The target is a single-stranded DNA-binding protein from Pterygota.

Target sequence: MEKTLNEVTLLGRVGGEPQKRGTEEHPVVIFSLATHTNYKYDTGEFVQRTDWHRICVFKPTLRDTVYTYLKKGQRVYVSGRLTYGEIKDEAGNPRTTTAIVADDVIFFQSDSS

Starting binder: SDEDFESMTDDELIEVIEMDITVFQLAKNEQGQGYSKKDVKEVARNAYDRLIAIKPYLDKSELTIVKGMLGIAKKVINQ

All structures and binding effects here were computed, not measured.

## Trial 1: Ile65Asp, Lys75Glu

Both edits were in binder helix 3, where Ile65 rested against target Arg95 and Lys75 had no lasting contact. The pair outperformed the starting design in the prediction and became the parent. Asp65 formed a salt bridge with Arg95, while Glu75 stayed clear of the target. The charge pairing probably helped, though neither edit was tested alone.

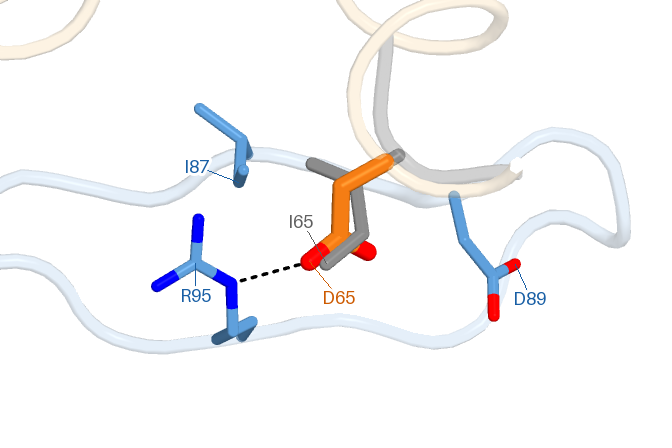
Ile65Asp near target Ile87, Asp89 and Arg95, with the old side chain gray, the new one orange and target residues blue. The close-ups each come from a single predicted structure, whose polar contacts are dashed; the text goes by what most predictions agree on, which may be fewer bonds.

## Trial 2: Asp20Trp

Asp20, in binder helix 1, made a salt bridge with target Arg21. With tryptophan in its place, predicted binding fell sharply, and the parent stayed. No reliable complex emerged. A bulky, neutral ring cannot supply that charge pairing and may also have crowded the site.

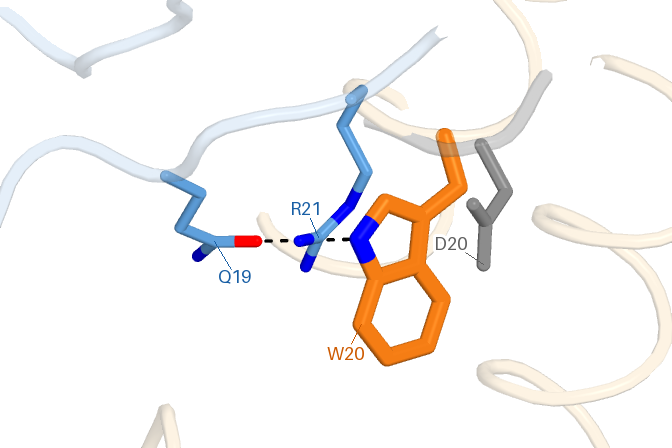
Asp20Trp beside target Gln19 and Arg21.

## Trial 3: Asp20Asn

The same binder aspartate, paired with target Arg21, became its amide. The computed verdict was much worse binding, again without a dependable binding mode. Asparagine is nearly the size of aspartate, so the lost charge looked a likelier cause than bulk.

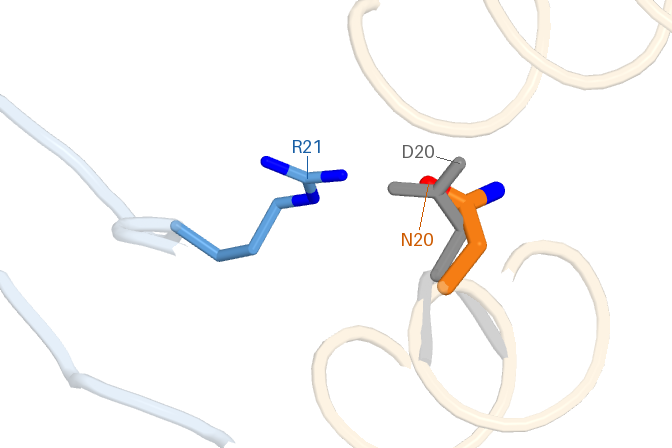
Asp20Asn beside target Arg21.

## Trial 4: Arg50Lys

Arg50, in binder helix 2, lay against target Arg21 despite their like charges. With lysine, the binder was expected to bind far less tightly, and the edit was dropped. The variant could not be placed with confidence, so keeping the positive charge was evidently not enough.

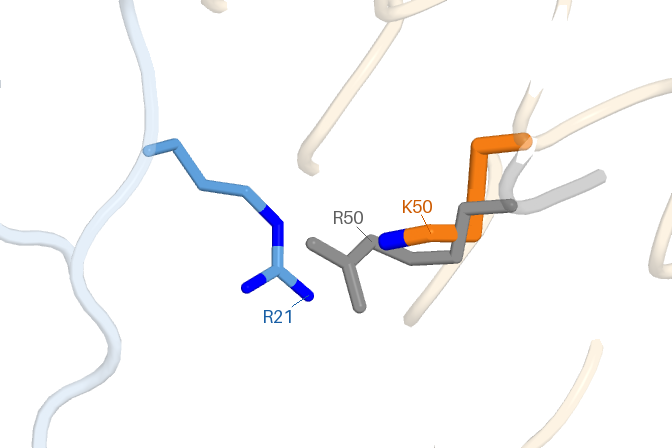
Arg50Lys beside target Arg21.

## Trial 5: Thr22Leu

Thr22, in binder helix 1, sat against target Arg54, to which it had hydrogen-bonded in the starting design. With leucine, the modelled binder appeared to bind much more weakly, and the parent stood. Its position on the target was uncertain. This spot may favor a small, polar side chain, and leucine is neither.

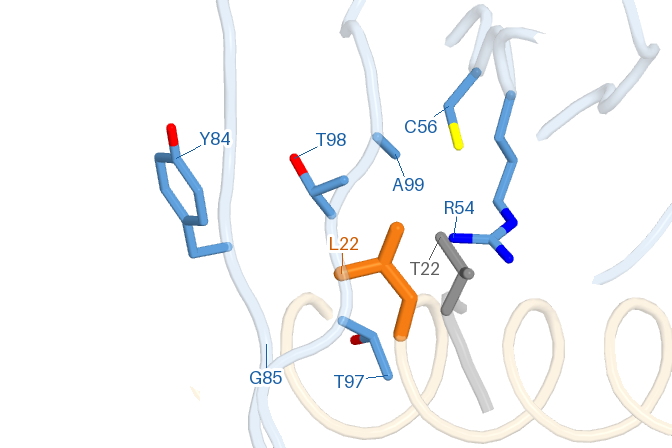
Thr22Leu among target residues including Arg54, Cys56, Thr97 and Ala99.

## Trial 6: Arg50Glu

This edit reversed the charge of binder Arg50, which leaned on target Arg21. The variant roughly matched the parent in the prediction and was not carried forward. Glu50 made a salt bridge with Arg21, which perhaps only made up for the arginine's lost packing.

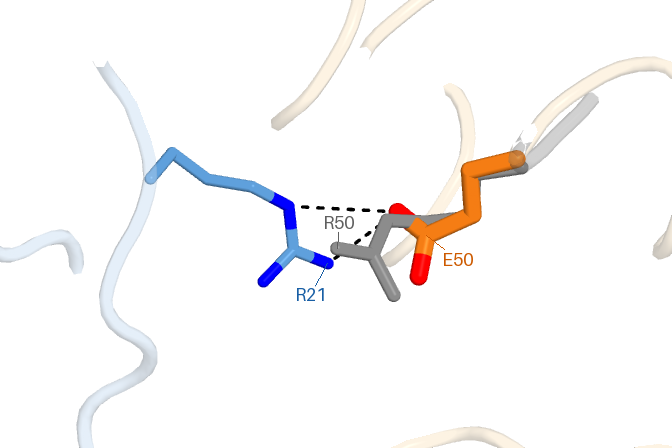
Arg50Glu beside target Arg21.

## Trial 7: Arg50Gln

Binder Arg50, still alongside target Arg21, was replaced by a neutral amide. With glutamine in place, computed binding dropped steeply, so arginine stayed. The model found no convincing complex. Arginine and glutamate may each engage Arg21 in a way that lysine and glutamine cannot, but the contacts did not settle this.

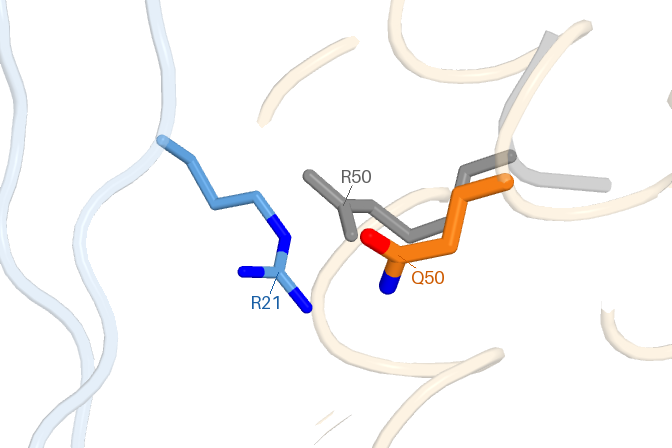
Arg50Gln beside target Arg21.

## Trial 8: Glu18Ser, Asp20Tyr, Asp39Lys, Gly68Arg

In binder helix 1, Glu18 formed salt bridges with target Arg54 and Arg95, and Asp20 with Arg21. Asp39, in helix 2, touched target Thr23 and hydrogen-bonded to His26 near Glu25, while Gly68, in helix 3, grazed target Lys88, Asp89 and Glu90.

Predicted binding worsened greatly, and the set was discarded. No trustworthy structure resulted. Losing Asp20 could have been enough, judging by earlier trials, but the blame could not be apportioned.

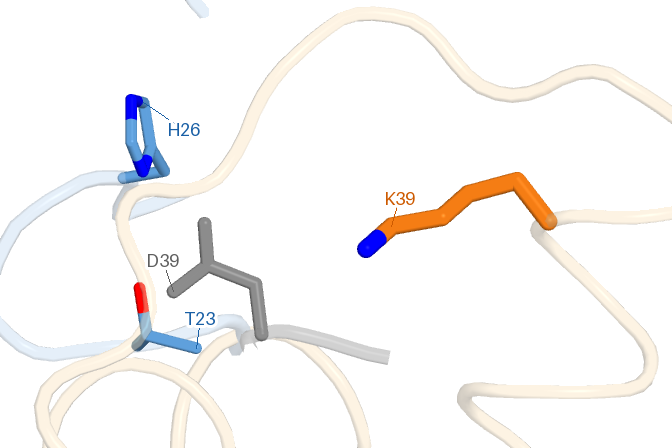
Asp39Lys laid onto the parent's pose, near target Thr23 and His26.

## Trial 9: Glu3Tyr

Glu3, in the binder's N-terminal loop, had no persistent target contact. With tyrosine, the binder was expected to bind more tightly, and this became the parent. Tyr3 hydrogen-bonded to target Gln19 and Arg21, its long, hydroxyl-tipped side chain apparently bridging the gap. Binder Asp2 lost its salt bridge with Arg21, but Asp39 also ceased to sit close to the like-charged target Glu25.

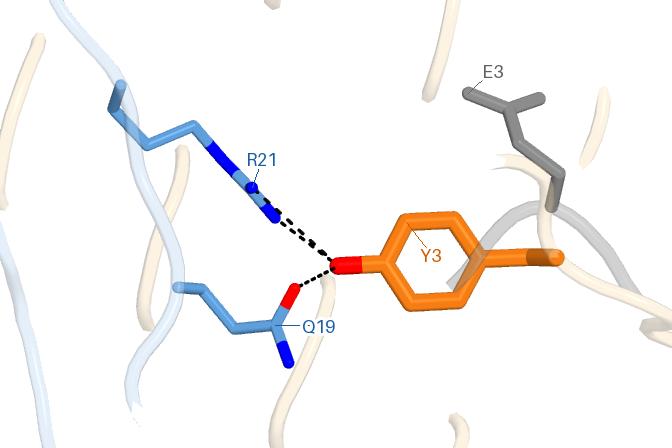
Glu3Tyr near target Gln19 and Arg21.

## Trial 10: Thr22Glu, Gly34Asn

Binder Thr22 touched and hydrogen-bonded to target Arg54, and Gly34, in the loop after helix 1, made a backbone hydrogen bond to target His26. With both edits, the binder appeared to bind less tightly in the model, and neither was kept.

Glu22 gained a salt bridge with Arg54, and Asn34 met target Phe58. However, binder Glu18 lost its packing against Arg54, and Val23 came away from target Val28 and Ile30. The longer residue at 22 may have displaced helix 1, although Asn34 could have contributed.

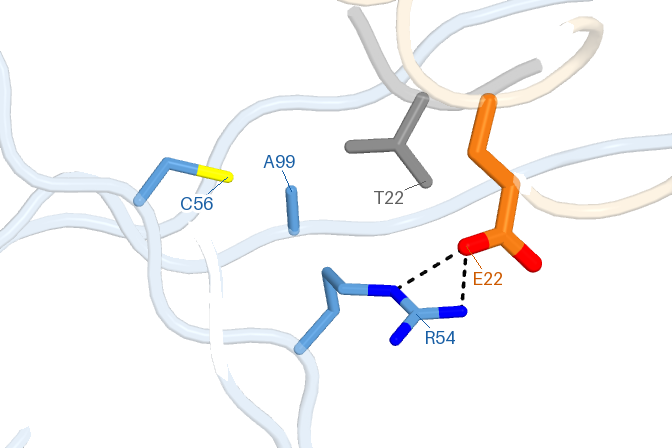
Thr22Glu near target Arg54, Cys56 and Ala99.

## Trial 11: Asp39Glu

Binder Asp39 touched Thr23 and hydrogen-bonded to His26 in a target loop. The edit outperformed the parent computationally and was adopted. Glu39 hydrogen-bonded to and rested against both residues, so the extra methylene probably gave useful reach, despite bringing the charge near target Glu25. Elsewhere, binder Gln31 picked up target Arg81 and Thr83, while Gly34 lost its bond to His26.

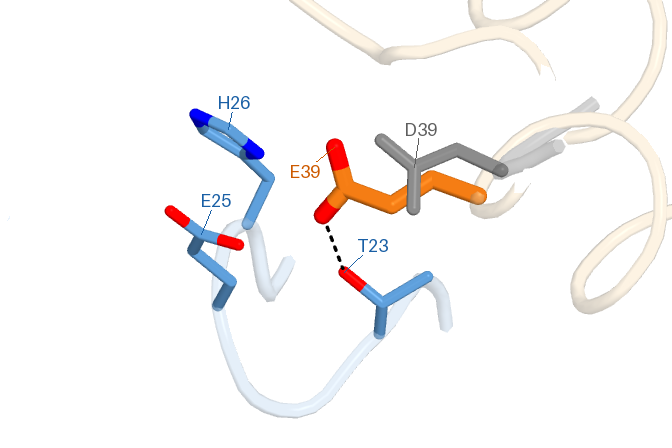
Asp39Glu near target Thr23, Glu25 and His26.

## Trial 12: Asn46Asp

Asn46, in binder helix 2, only brushed target Gly22. With aspartate in place, predicted binding rose, and the edit was kept. Asp46 made just a glancing contact with target Arg21, too little to explain the gain. Longer-range attraction to that arginine is one possibility.

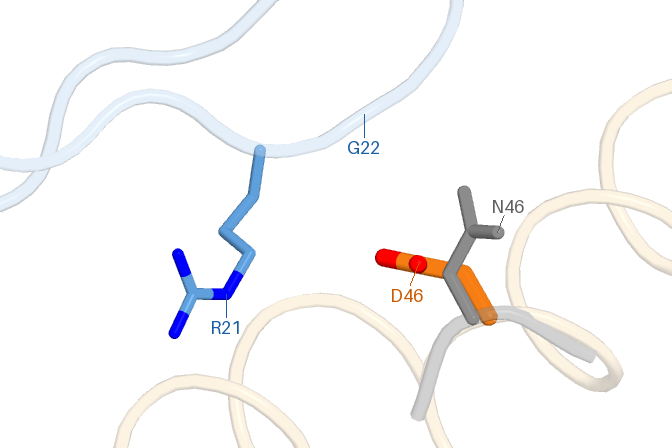
Asn46Asp near target Arg21 and Gly22.

## Trial 13: Glu18Gln, Gln31Asn, Gln33Asp, Tyr35His

Binder Glu18 was paired with target Arg54. In the loop after helix 1, Gln31 contacted target Arg81 and Thr83, Gln33 touched Phe58, and Tyr35 lay against Thr23, His26 and Phe58, hydrogen-bonding to the His26 backbone.

The verdict on predicted binding was far worse, and the parent remained. No binding mode was well supported. Neutralizing Glu18 and shortening the loop's side chains were both plausible causes.

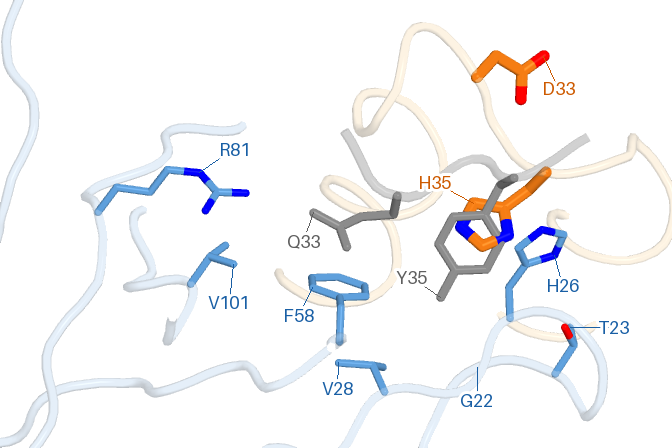
Tyr35His and Gln33Asp near target residues including Thr23, His26, Phe58 and Arg81.

## Trial 14: Asp20Glu

This edit lengthened binder Asp20, the salt-bridge partner of target Arg21, without changing its charge. The binder was expected to bind far less tightly, so aspartate stayed. Glu20 still bridged to Arg21 and lay against it, but binder Gln31 lost its contacts with target Arg81 and Thr83. Together with the earlier substitutions, this suggested that position 20 needs both the charge and the short reach.

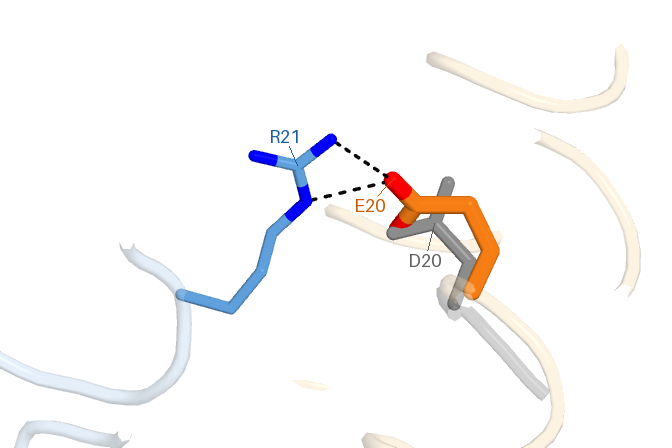
Asp20Glu beside target Arg21.

## Trial 15: Val16His, Asp20Glu, Tyr35His, Asp65Ala

Binder Val16, in helix 1, skimmed target Arg21, and Asp20 paired with it. Tyr35 lay against target Thr23, His26 and Phe58. Asp65 touched target Ile87 and bridged to Arg95, close to the like-charged Asp89.

The modelled variant appeared to bind much less tightly and was set aside. It could not be positioned reliably. Asp20Glu had been costly alone, so little could be inferred about the other edits.

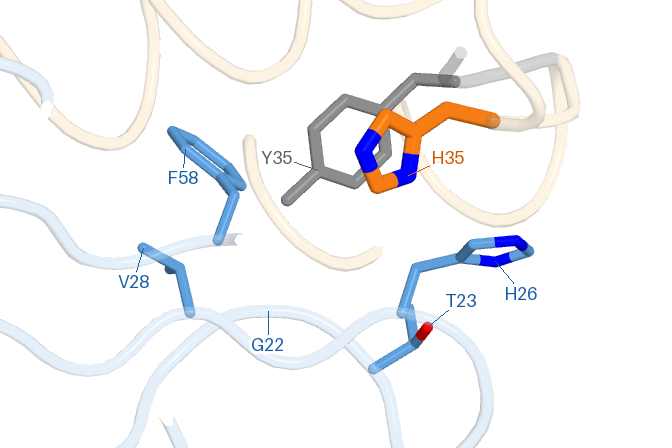
Tyr35His near target Gly22, Thr23, His26, Val28 and Phe58.

## Trial 16: Met19Asn, Leu26Met, Lys28Val, Gln31Ile

In binder helix 1, Met19 touched target Gln19 and Ile30, Leu26 touched Cys56, Phe58 and Thr83, and Lys28 had no regular partner. Binder Gln31 met target Thr83 and made a backbone hydrogen bond with Arg81. The set was predicted to outperform the parent and replaced it.

Asn19 hydrogen-bonded to target Gln19 and Arg54 while still touching Ile30. Met26 kept Cys56 and Phe58, and Ile31 kept Thr83. Binder Val28 and Phe24 reached target Ile87, and Asn29 replaced Gln25 in bonding to the target's Glu86 backbone, though Tyr35 left Phe58. Better polar pairing and more nonpolar cover for Ile87 may both have helped, but no edit was isolated.

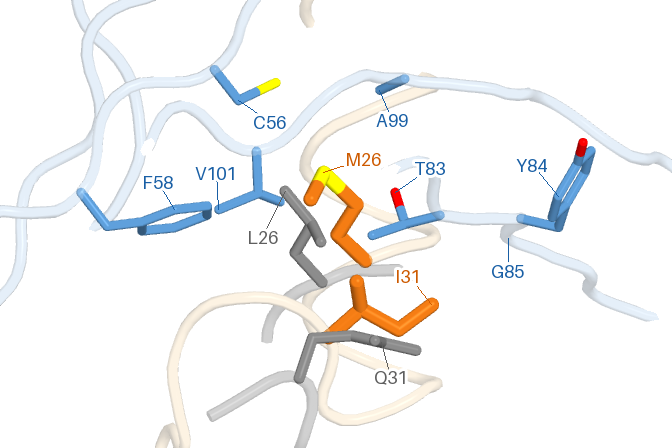
Leu26Met and Gln31Ile near target residues including Cys56, Phe58 and Thr83.

## Trial 17: Gln25Ser, Gly34Asp, Lys55Gln

Binder Gln25, in helix 1, lay against target Gly85, Ile87 and Thr97, hydrogen-bonding to Thr97 and the Arg95 backbone. Gly34 in the loop and Lys55 in helix 2 had no stable target contacts. With these edits in place, computed binding rose, and all were kept.

Ser25 retained Ile87 and the Thr97 hydrogen bond, while Asp34 and Gln55 stayed off the target. Binder Glu18 regained its salt bridge with target Arg95, which Ile21 now touched too. The smaller serine may have made room for this, though the other edits could have acted indirectly.

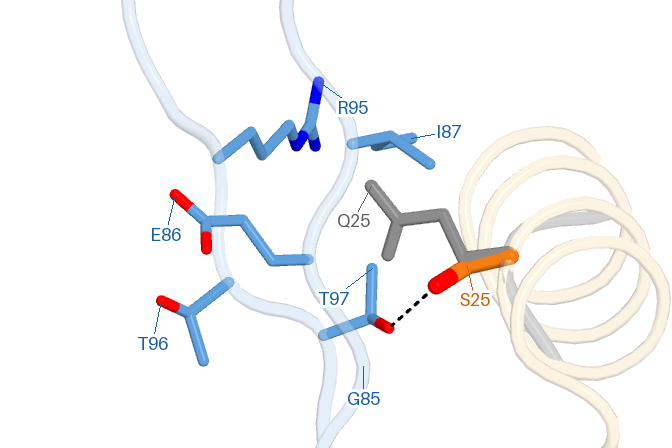
Gln25Ser near target residues including Gly85, Ile87, Arg95 and Thr97.

## Trial 18: Gln33Ala, Glu42Gln, Lys60Pro

Binder Gln33 touched target His26 and Phe58, Glu42 in helix 2 touched Thr23, and Lys60 in helix 3 made no consistent contact. Predicted binding held about steady, and the parent was retained. Ala33 kept both partners, suggesting that a long side chain was unnecessary there. Gln42 lost Thr23, and Pro60 stayed away from the target. New contacts elsewhere, such as binder Ile72 with target Ile87, may have offset the loss.

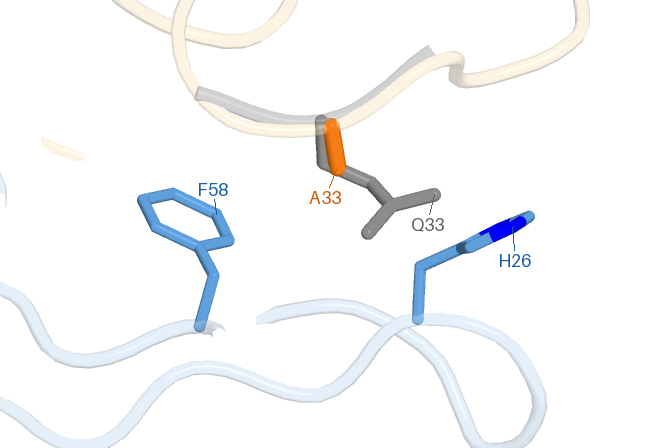
Gln33Ala near target His26 and Phe58.

## The final design

The best design came from trial 17 and was predicted to bind far better than the start, with a confidently modelled interface. It carried the edits from trials 1, 9, 11, 12, 16 and 17.

Final binder: SDYDFESMTDDELIEVIENDITVFSMAVNEIGQDYSKKEVKEVARDAYDRLIAIQPYLDKSELTDVKGMLGIAKEVINQ

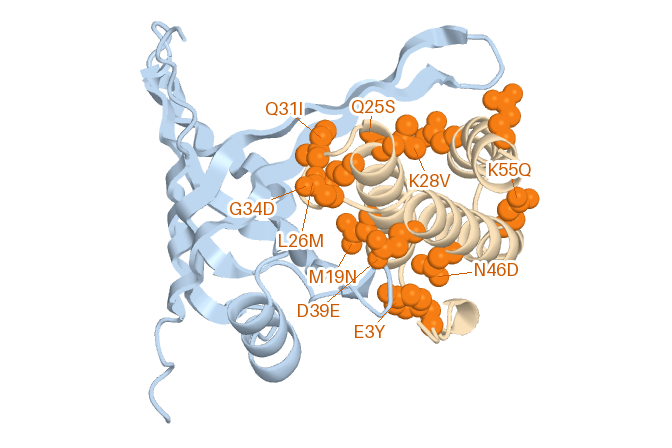
The final complex, with the target pale blue, the binder pale orange and side chains that differ from the start as orange spheres.

## What this target wants

The predictions favored a binder whose first helix lay across the target's strands and engaged its arginines. Target Arg21 called for aspartate at binder position 20, supported by Tyr3 and Arg50, with glutamate also tolerated at 50. Target Arg54 was served by small hydrogen-bonding residues, Thr22 and Asn19, and Arg95 by the acidic Glu18.

Nonpolar binder side chains covered the neighboring surface: Val23 on target Val28 and Ile30, Met26 on Cys56 and Phe58, Ile31 on Thr83, and Phe24 and Met69 on Ile87. Binder Ser25 supplied a hydrogen bond to target Thr97, while Tyr35 and Glu39 held the target loop at Thr23 and His26.

The predictions argued against neutralizing or lengthening binder Asp20, enlarging Thr22, or putting lysine or glutamine at 50. Sets that removed Glu18 or Tyr35 also fared badly, though those edits were never tested alone. A modelled salt bridge did not guarantee a gain, and side-chain length seemed to matter as much as charge.